# Minibinder variants against an Actinomycetes carrier domain-containing protein

Target, a carrier domain-containing protein from Actinomycetes: MSDFTLDELRVFLRACAGVDESVDLDGDIALTPFHSLGYDSLALIEIVSRIQSRYQVELPDDLAQAETPHEMVSSVNSLLRSRAA

Starting binder: MSPRERRERKRRRLRRAIRILLASFRRDGRSLKDLRAYIKKRLAPQLAVGGIHTDEELRAFLAEIAQ

Folding the sequences together gives this model.
């Protein structure tokens, strides 16, 4: 089982309907708050639901509350590693 | 996009997100009252864009989804 990466998160971010095309998701986004990238709490709930479905993980409250892409990637990886044991 | 179209788009997204949250709350044994409080806390700006401004309006919106 491979780790969840920022590039994989980018796929989910691009798939979200209504994403502002002016946002450069290929750039250095790891520490940019999701809100600054144009993603609100609604979008994050949808994104986390998609991640849950793809990796068959439970949606914890803190994943939906991640402020930055780095935080979300870290949280998903922690969850995946705890499940893979 | 017109204000009406923006409101309707926001309401559709809200319904989808609330269904996701409802499934999660039911799995965790949490009440609809707790779900309403969570939605008010986390989604207030989106509720406003969707034309949901009062507790009565939110309760009605959730009742449609929860049934």

All structures and binding changes here were computed by structure prediction, and none was measured.

## The surface around target Leu42 and Glu46

The first variant made the binder replacement Arg16→Glu, and predicted affinity declined sharply from its parent, the starting design. Arg16, on the binder's first helix, had formed a salt bridge with target Glu46. Glutamate probably turned that attraction into repulsion, and the variant could not be placed reliably on the target.

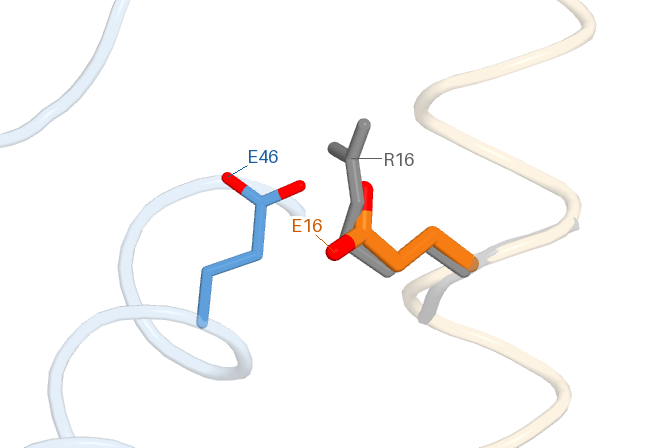
Arg16→Glu overlaid on the parent's pose near target Glu46, with the old side chain gray, the new one orange and the target blue. In every panel, a dashed line is a polar contact in that particular model; the discussion ignores those that don't recur across predictions.

The modelled interaction of the Gln46→Phe variant kept roughly the parent's strength. On the second helix, glutamine had hydrogen-bonded to target Asp40, whereas the ring lay against target Asp40, Ser41 and Leu42, perhaps offsetting the lost bond. Binder Arg13 also switched its salt bridge from target Glu46 to Asp40. The replacement was not kept.

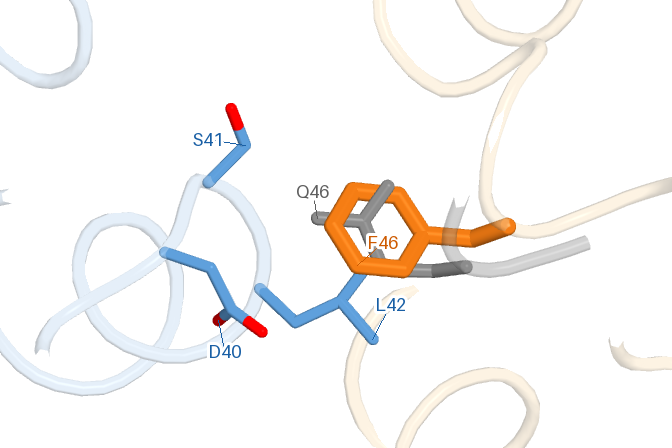
Gln46→Phe beside target Asp40, Ser41 and Leu42.

The Arg13→Met variant was dropped, with far weaker predicted binding. This first-helix arginine had rested against target Leu42 while pairing with target Glu46. Methionine is long but uncharged, so losing the salt bridge may explain why no dependable complex emerged.

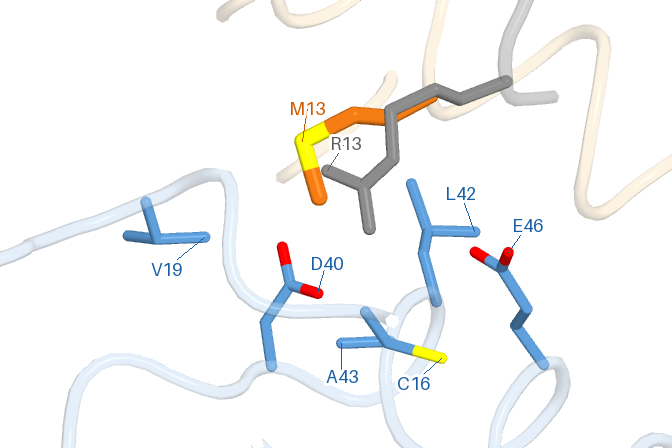
Arg13→Met near target Asp40, Leu42 and Glu46.

With Arg9→Thr, Arg27→Lys and Gln46→Arg together, predicted binding went down steeply. Binder Arg9 had no consistent partner, but Arg27 had touched target Glu58 and Gln46 had bonded to target Asp40. The variant's placement was uncertain, and no single replacement could be blamed.

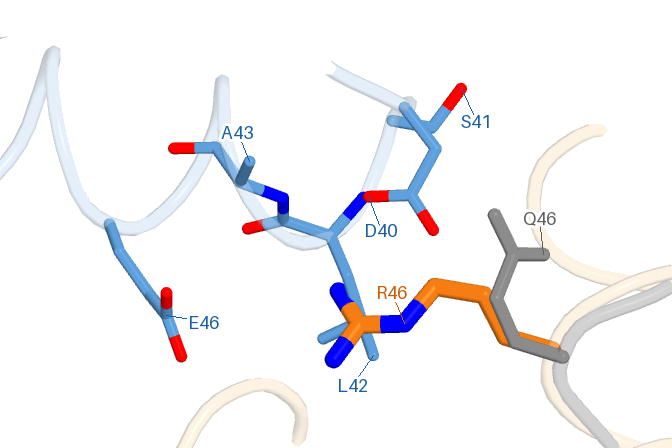
Gln46→Arg overlaid on the parent's pose near target Asp40, Ser41 and Leu42.

For Lys10→Gly, Ala17→Ile and Arg30→Leu, predicted affinity fell far below the parent's, leaving no trustworthy binding geometry. Glycine may have loosened the first helix, isoleucine may have crowded target Leu42, and leucine could not keep the binder loop's salt bridge to target Asp61. These effects were not separated.

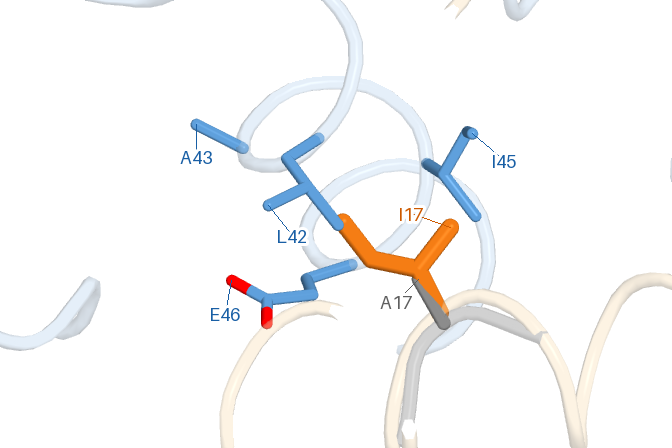
Ala17→Ile overlaid on the parent's pose near target Leu42, Ile45 and Glu46.

The variant combining Arg13→Ile and Leu21→Tyr lost much of the parent's predicted binding strength. It removed the charge facing target Glu46 and put a larger, more polar ring where leucine had met target Ile45. Either could have mattered, but the complex was too uncertain to tell. The starting design remained the parent.

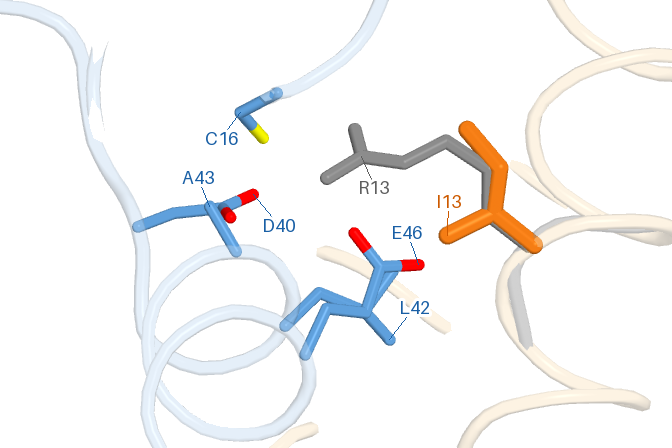
Arg13→Ile overlaid on the parent's pose near target Asp40, Leu42 and Glu46.

## Toward target Glu58 and Asp61

The variant with Ile20→Val and Asp28→Lys was a keeper, predicted to bind better, and became the parent. Valine still touched target Ser49 but no longer reached Ile45. Late in the first helix, where aspartate had lacked a stable partner, lysine formed a salt bridge with target Asp61 and a hydrogen bond to the backbone of target Leu59. Binder Tyr38 also gained a bond to the backbone of target Asp61. Reversing the charge plausibly suited this acidic patch, although the variant did not isolate that effect.

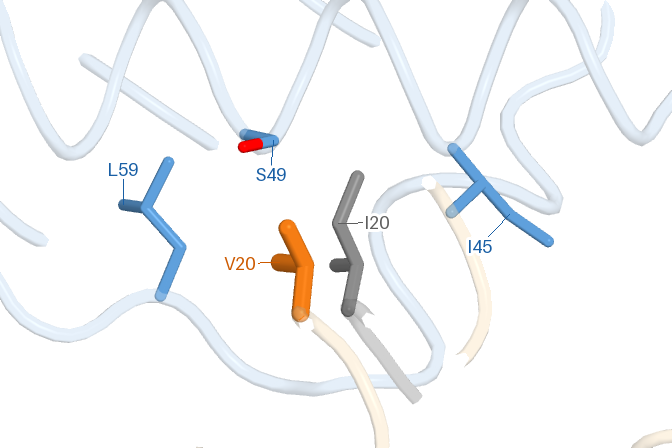
Ile20→Val with target Ile45, Ser49 and Leu59.

When Arg27→Val was made in this parent, predicted binding went down. Valine, on the first helix, still touched target Glu58 but could not keep arginine's salt bridge, and binder Ser24 lost its hydrogen bond to target Asp61. Nonpolar contact seemed a poor substitute for charge here.

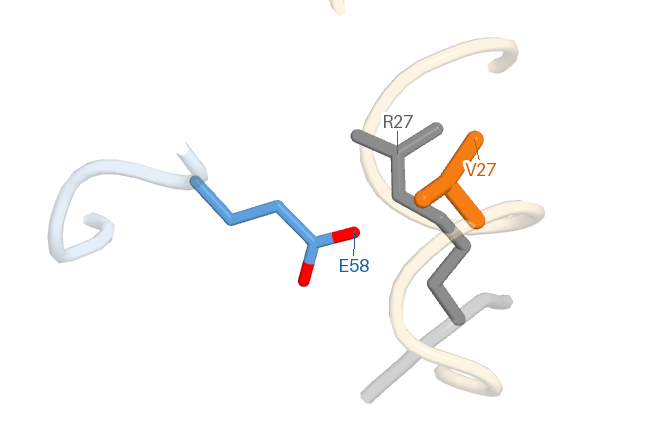
Arg27→Val beside target Glu58.

For Ser24→Tyr, predicted affinity showed no real departure from the parent's. The first-helix serine had bonded to target Asp61, while tyrosine only grazed target Glu58, Leu59 and Pro60. Binder Lys28 and Arg30 also lost their salt bridges to target Asp61, so the contacts did not explain the neutral result. Serine stayed.

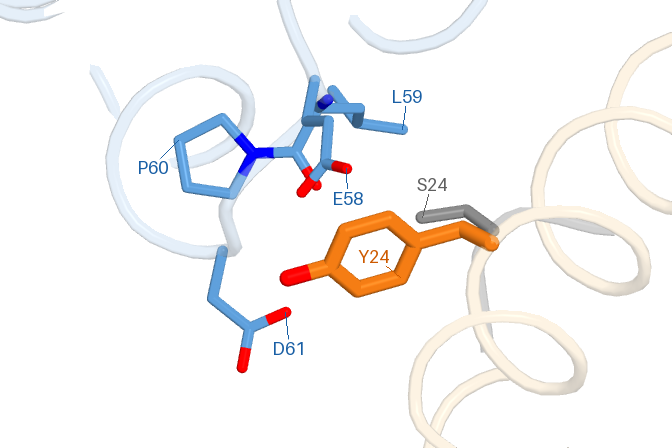
Ser24→Tyr with target Glu58, Leu59, Pro60 and Asp61.

The interaction made by the Arg30→Ile and Arg42→Ser variant was predicted to be far weaker than the parent's. Binder Arg30 had paired with target Asp61, and Arg42, on the second helix, had bonded to target Ser41 and Ala64 and leaned on Gln65. No convincing arrangement remained, possibly because two positive charges facing an acidic target disappeared at once.

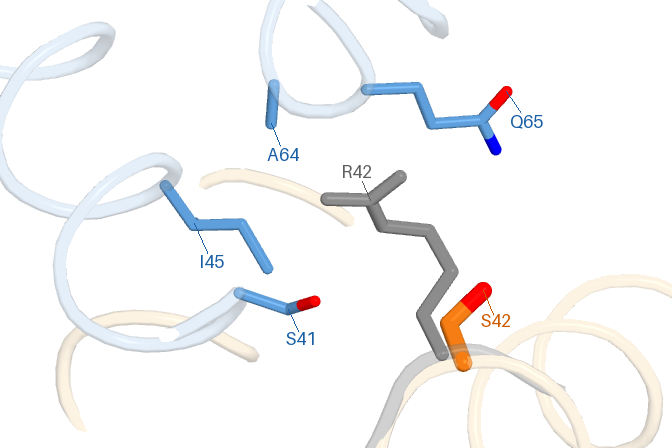
Arg42→Ser with target Ser41, Ile45, Ala64 and Gln65.

The Arg30→Lys variant was kept as the new parent, with better predicted binding. Lysine preserved the loop's salt bridge to target Asp61, and binder Arg42 gained a hydrogen bond to target Gln65. The shorter cation may have let nearby side chains settle more favorably.

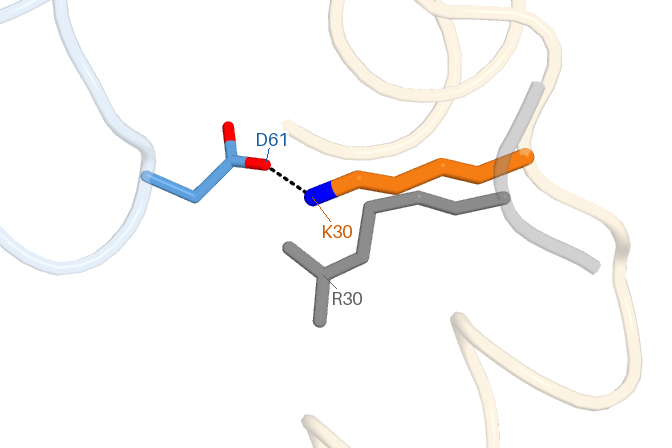
Arg30→Lys beside target Asp61.

## The binder helices across target Ile45 and its neighbors

With Arg16→Asp, predicted binding went down. Arginine had both lain against and paired with target Glu46, whereas aspartate made no lasting contact. Binder Lys10 also lost a salt bridge to target Asp40. Both acids tried at position 16 had thus fared worse, consistent with a preference for positive charge.

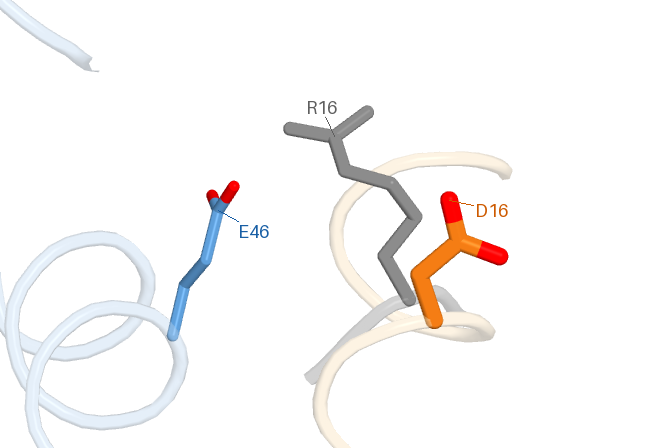
Arg16→Asp near target Glu46.

For Phe25→Arg with Gln46→Tyr, predicted affinity declined from the parent's. On the first helix, arginine replaced ring contact with a salt bridge to target Asp61, while tyrosine covered target Asp40, Ser41 and Leu42 and bonded to the Ser41 backbone. However, binder Lys30 and Lys10 lost their bridges to target Asp61 and Asp40, respectively. The new arginine may have competed for an acid that was already engaged.

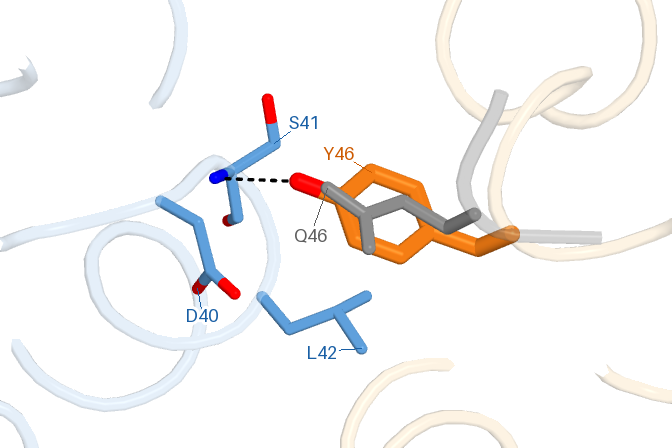
Gln46→Tyr beside target Asp40, Ser41 and Leu42.

The modelled interaction of the Val20→Ile variant gained strength over the parent's, and the replacement was carried forward. Valine had touched target Ile45 and Ser49 in this parent, and isoleucine also reached Glu46, probably filling the space better. This suggested that the earlier paired gain had come from Asp28→Lys.

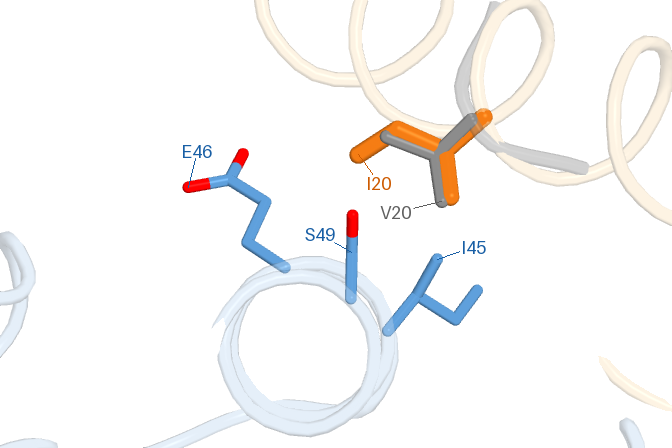
Val20→Ile against target Ile45, Glu46 and Ser49.

The Leu21→Tyr variant was dropped because it was predicted to bind worse. Tyrosine kept leucine's contact with target Ile45 and added a bond to the backbone of target Asp61. Other hydrogen bonds appeared too, but binder Ala17 left target Leu42 and binder Lys28 lost its bond to target Leu59. The bulkier ring may have displaced the first helix.

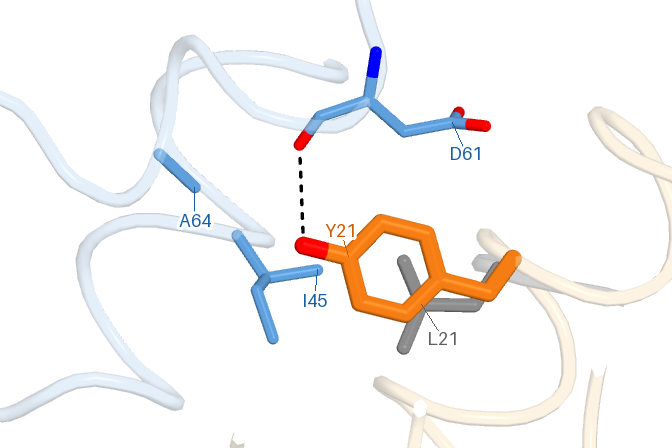
Leu21→Tyr with target Ile45, Asp61 and Ala64.

## Target Gln65 and the surrounding interface

When Lys10→Met, Lys33→Ala and Arg42→Asn were combined, predicted binding went up, and all three entered the parent. Methionine gave up the salt bridge to target Asp40 and merely brushed Leu42, while binder position 33 had no regular partner before or after. Asparagine stayed against target Gln65, which now hydrogen-bonded to binder Tyr38 instead of position 42. These contacts did not clearly explain the gain or assign it to one replacement.

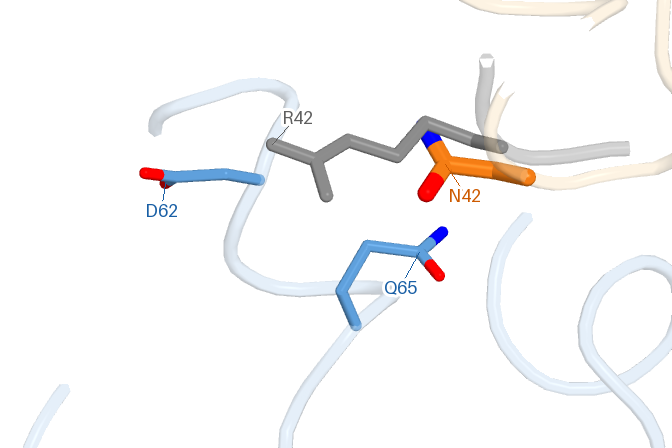
Arg42→Asn near target Asp62 and Gln65.

For Ser24→Asn, predicted affinity stayed near the parent's. Asparagine lost serine's hydrogen bond to target Asp61 and only skimmed target Gln52, Glu58 and Asp61. As with tyrosine, that bond appeared dispensable, though serine was retained.

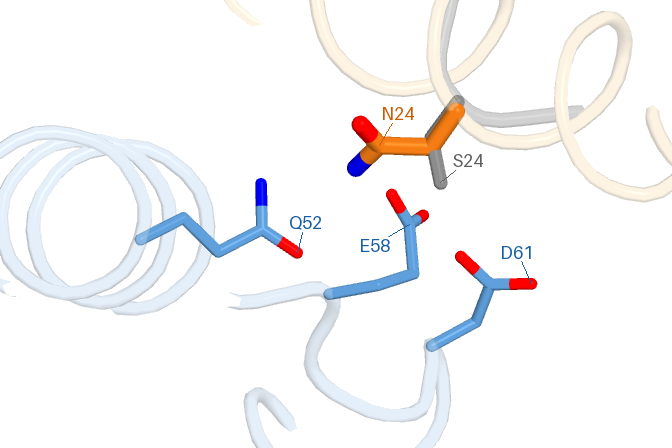
Ser24→Asn near target Gln52, Glu58 and Asp61.

The computed interaction of the Asn42→His variant kept about the parent's strength. Both polar side chains rested against target Gln65, which probably made them interchangeable. The parent kept asparagine.

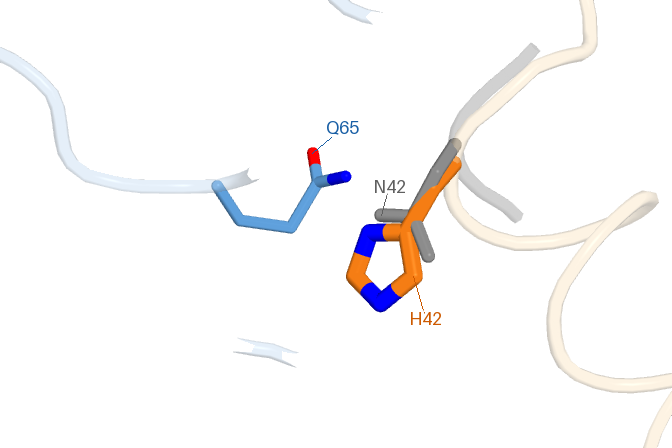
Asn42→His beside target Gln65.

The variant with Ala17→Trp, Arg27→His and Asn42→Tyr was dropped, with far worse predicted binding and no reliable placement. Alanine had fitted against target Leu42 and Ile45, where tryptophan probably lacked room. Histidine, being mostly neutral, would poorly replace the salt bridge to target Glu58, and tyrosine added bulk near target Gln65. Any of these could have contributed.

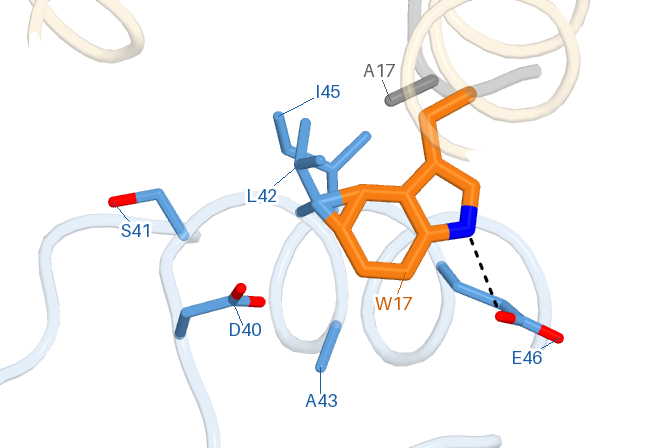
Ala17→Trp near target Leu42, Ile45 and Glu46.

## The whole interface

The best design was the parent produced by Lys10→Met, Lys33→Ala and Arg42→Asn, which also carried Asp28→Lys and Arg30→Lys, with isoleucine back at position 20. It was predicted to bind far better than the start, and its interface was modelled with confidence.

Final binder: MSPRERRERMRRRLRRAIRILLASFRRKGKSLADLRAYIKKNLAPQLAVGGIHTDEELRAFLAEIAQ

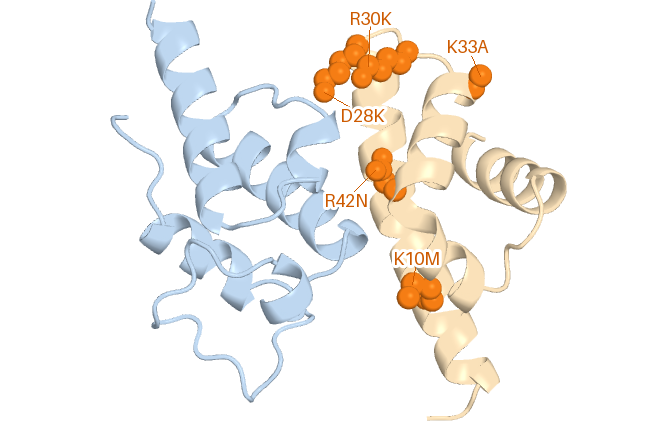
The final complex, with the target pale blue, the binder pale orange and side chains that differ from the start as orange spheres.

The predictions favored a compact nonpolar center over target Leu42 and Ile45, supplied by binder Leu14, Ala17, Ile20, Leu21 and Leu43. Isoleucine did better than valine at position 20, and leucine better than tyrosine at 21. Keeping position 17 small looked prudent, although larger residues were tried only in combinations.

Around that center, they favored positive charges facing the target's acids: binder Arg13 and Arg16 toward target Asp40 and Glu46, and binder Arg27, Lys28 and Lys30 toward target Glu58 and Asp61. Binder Tyr38 added hydrogen bonds to target Asp61 and Gln65, while binder positions 24, 42 and 46 tolerated some variation. The predictions argued against acids at position 16, nonpolar replacements for Arg13 or Arg27, and new polar contacts made at the expense of existing ones.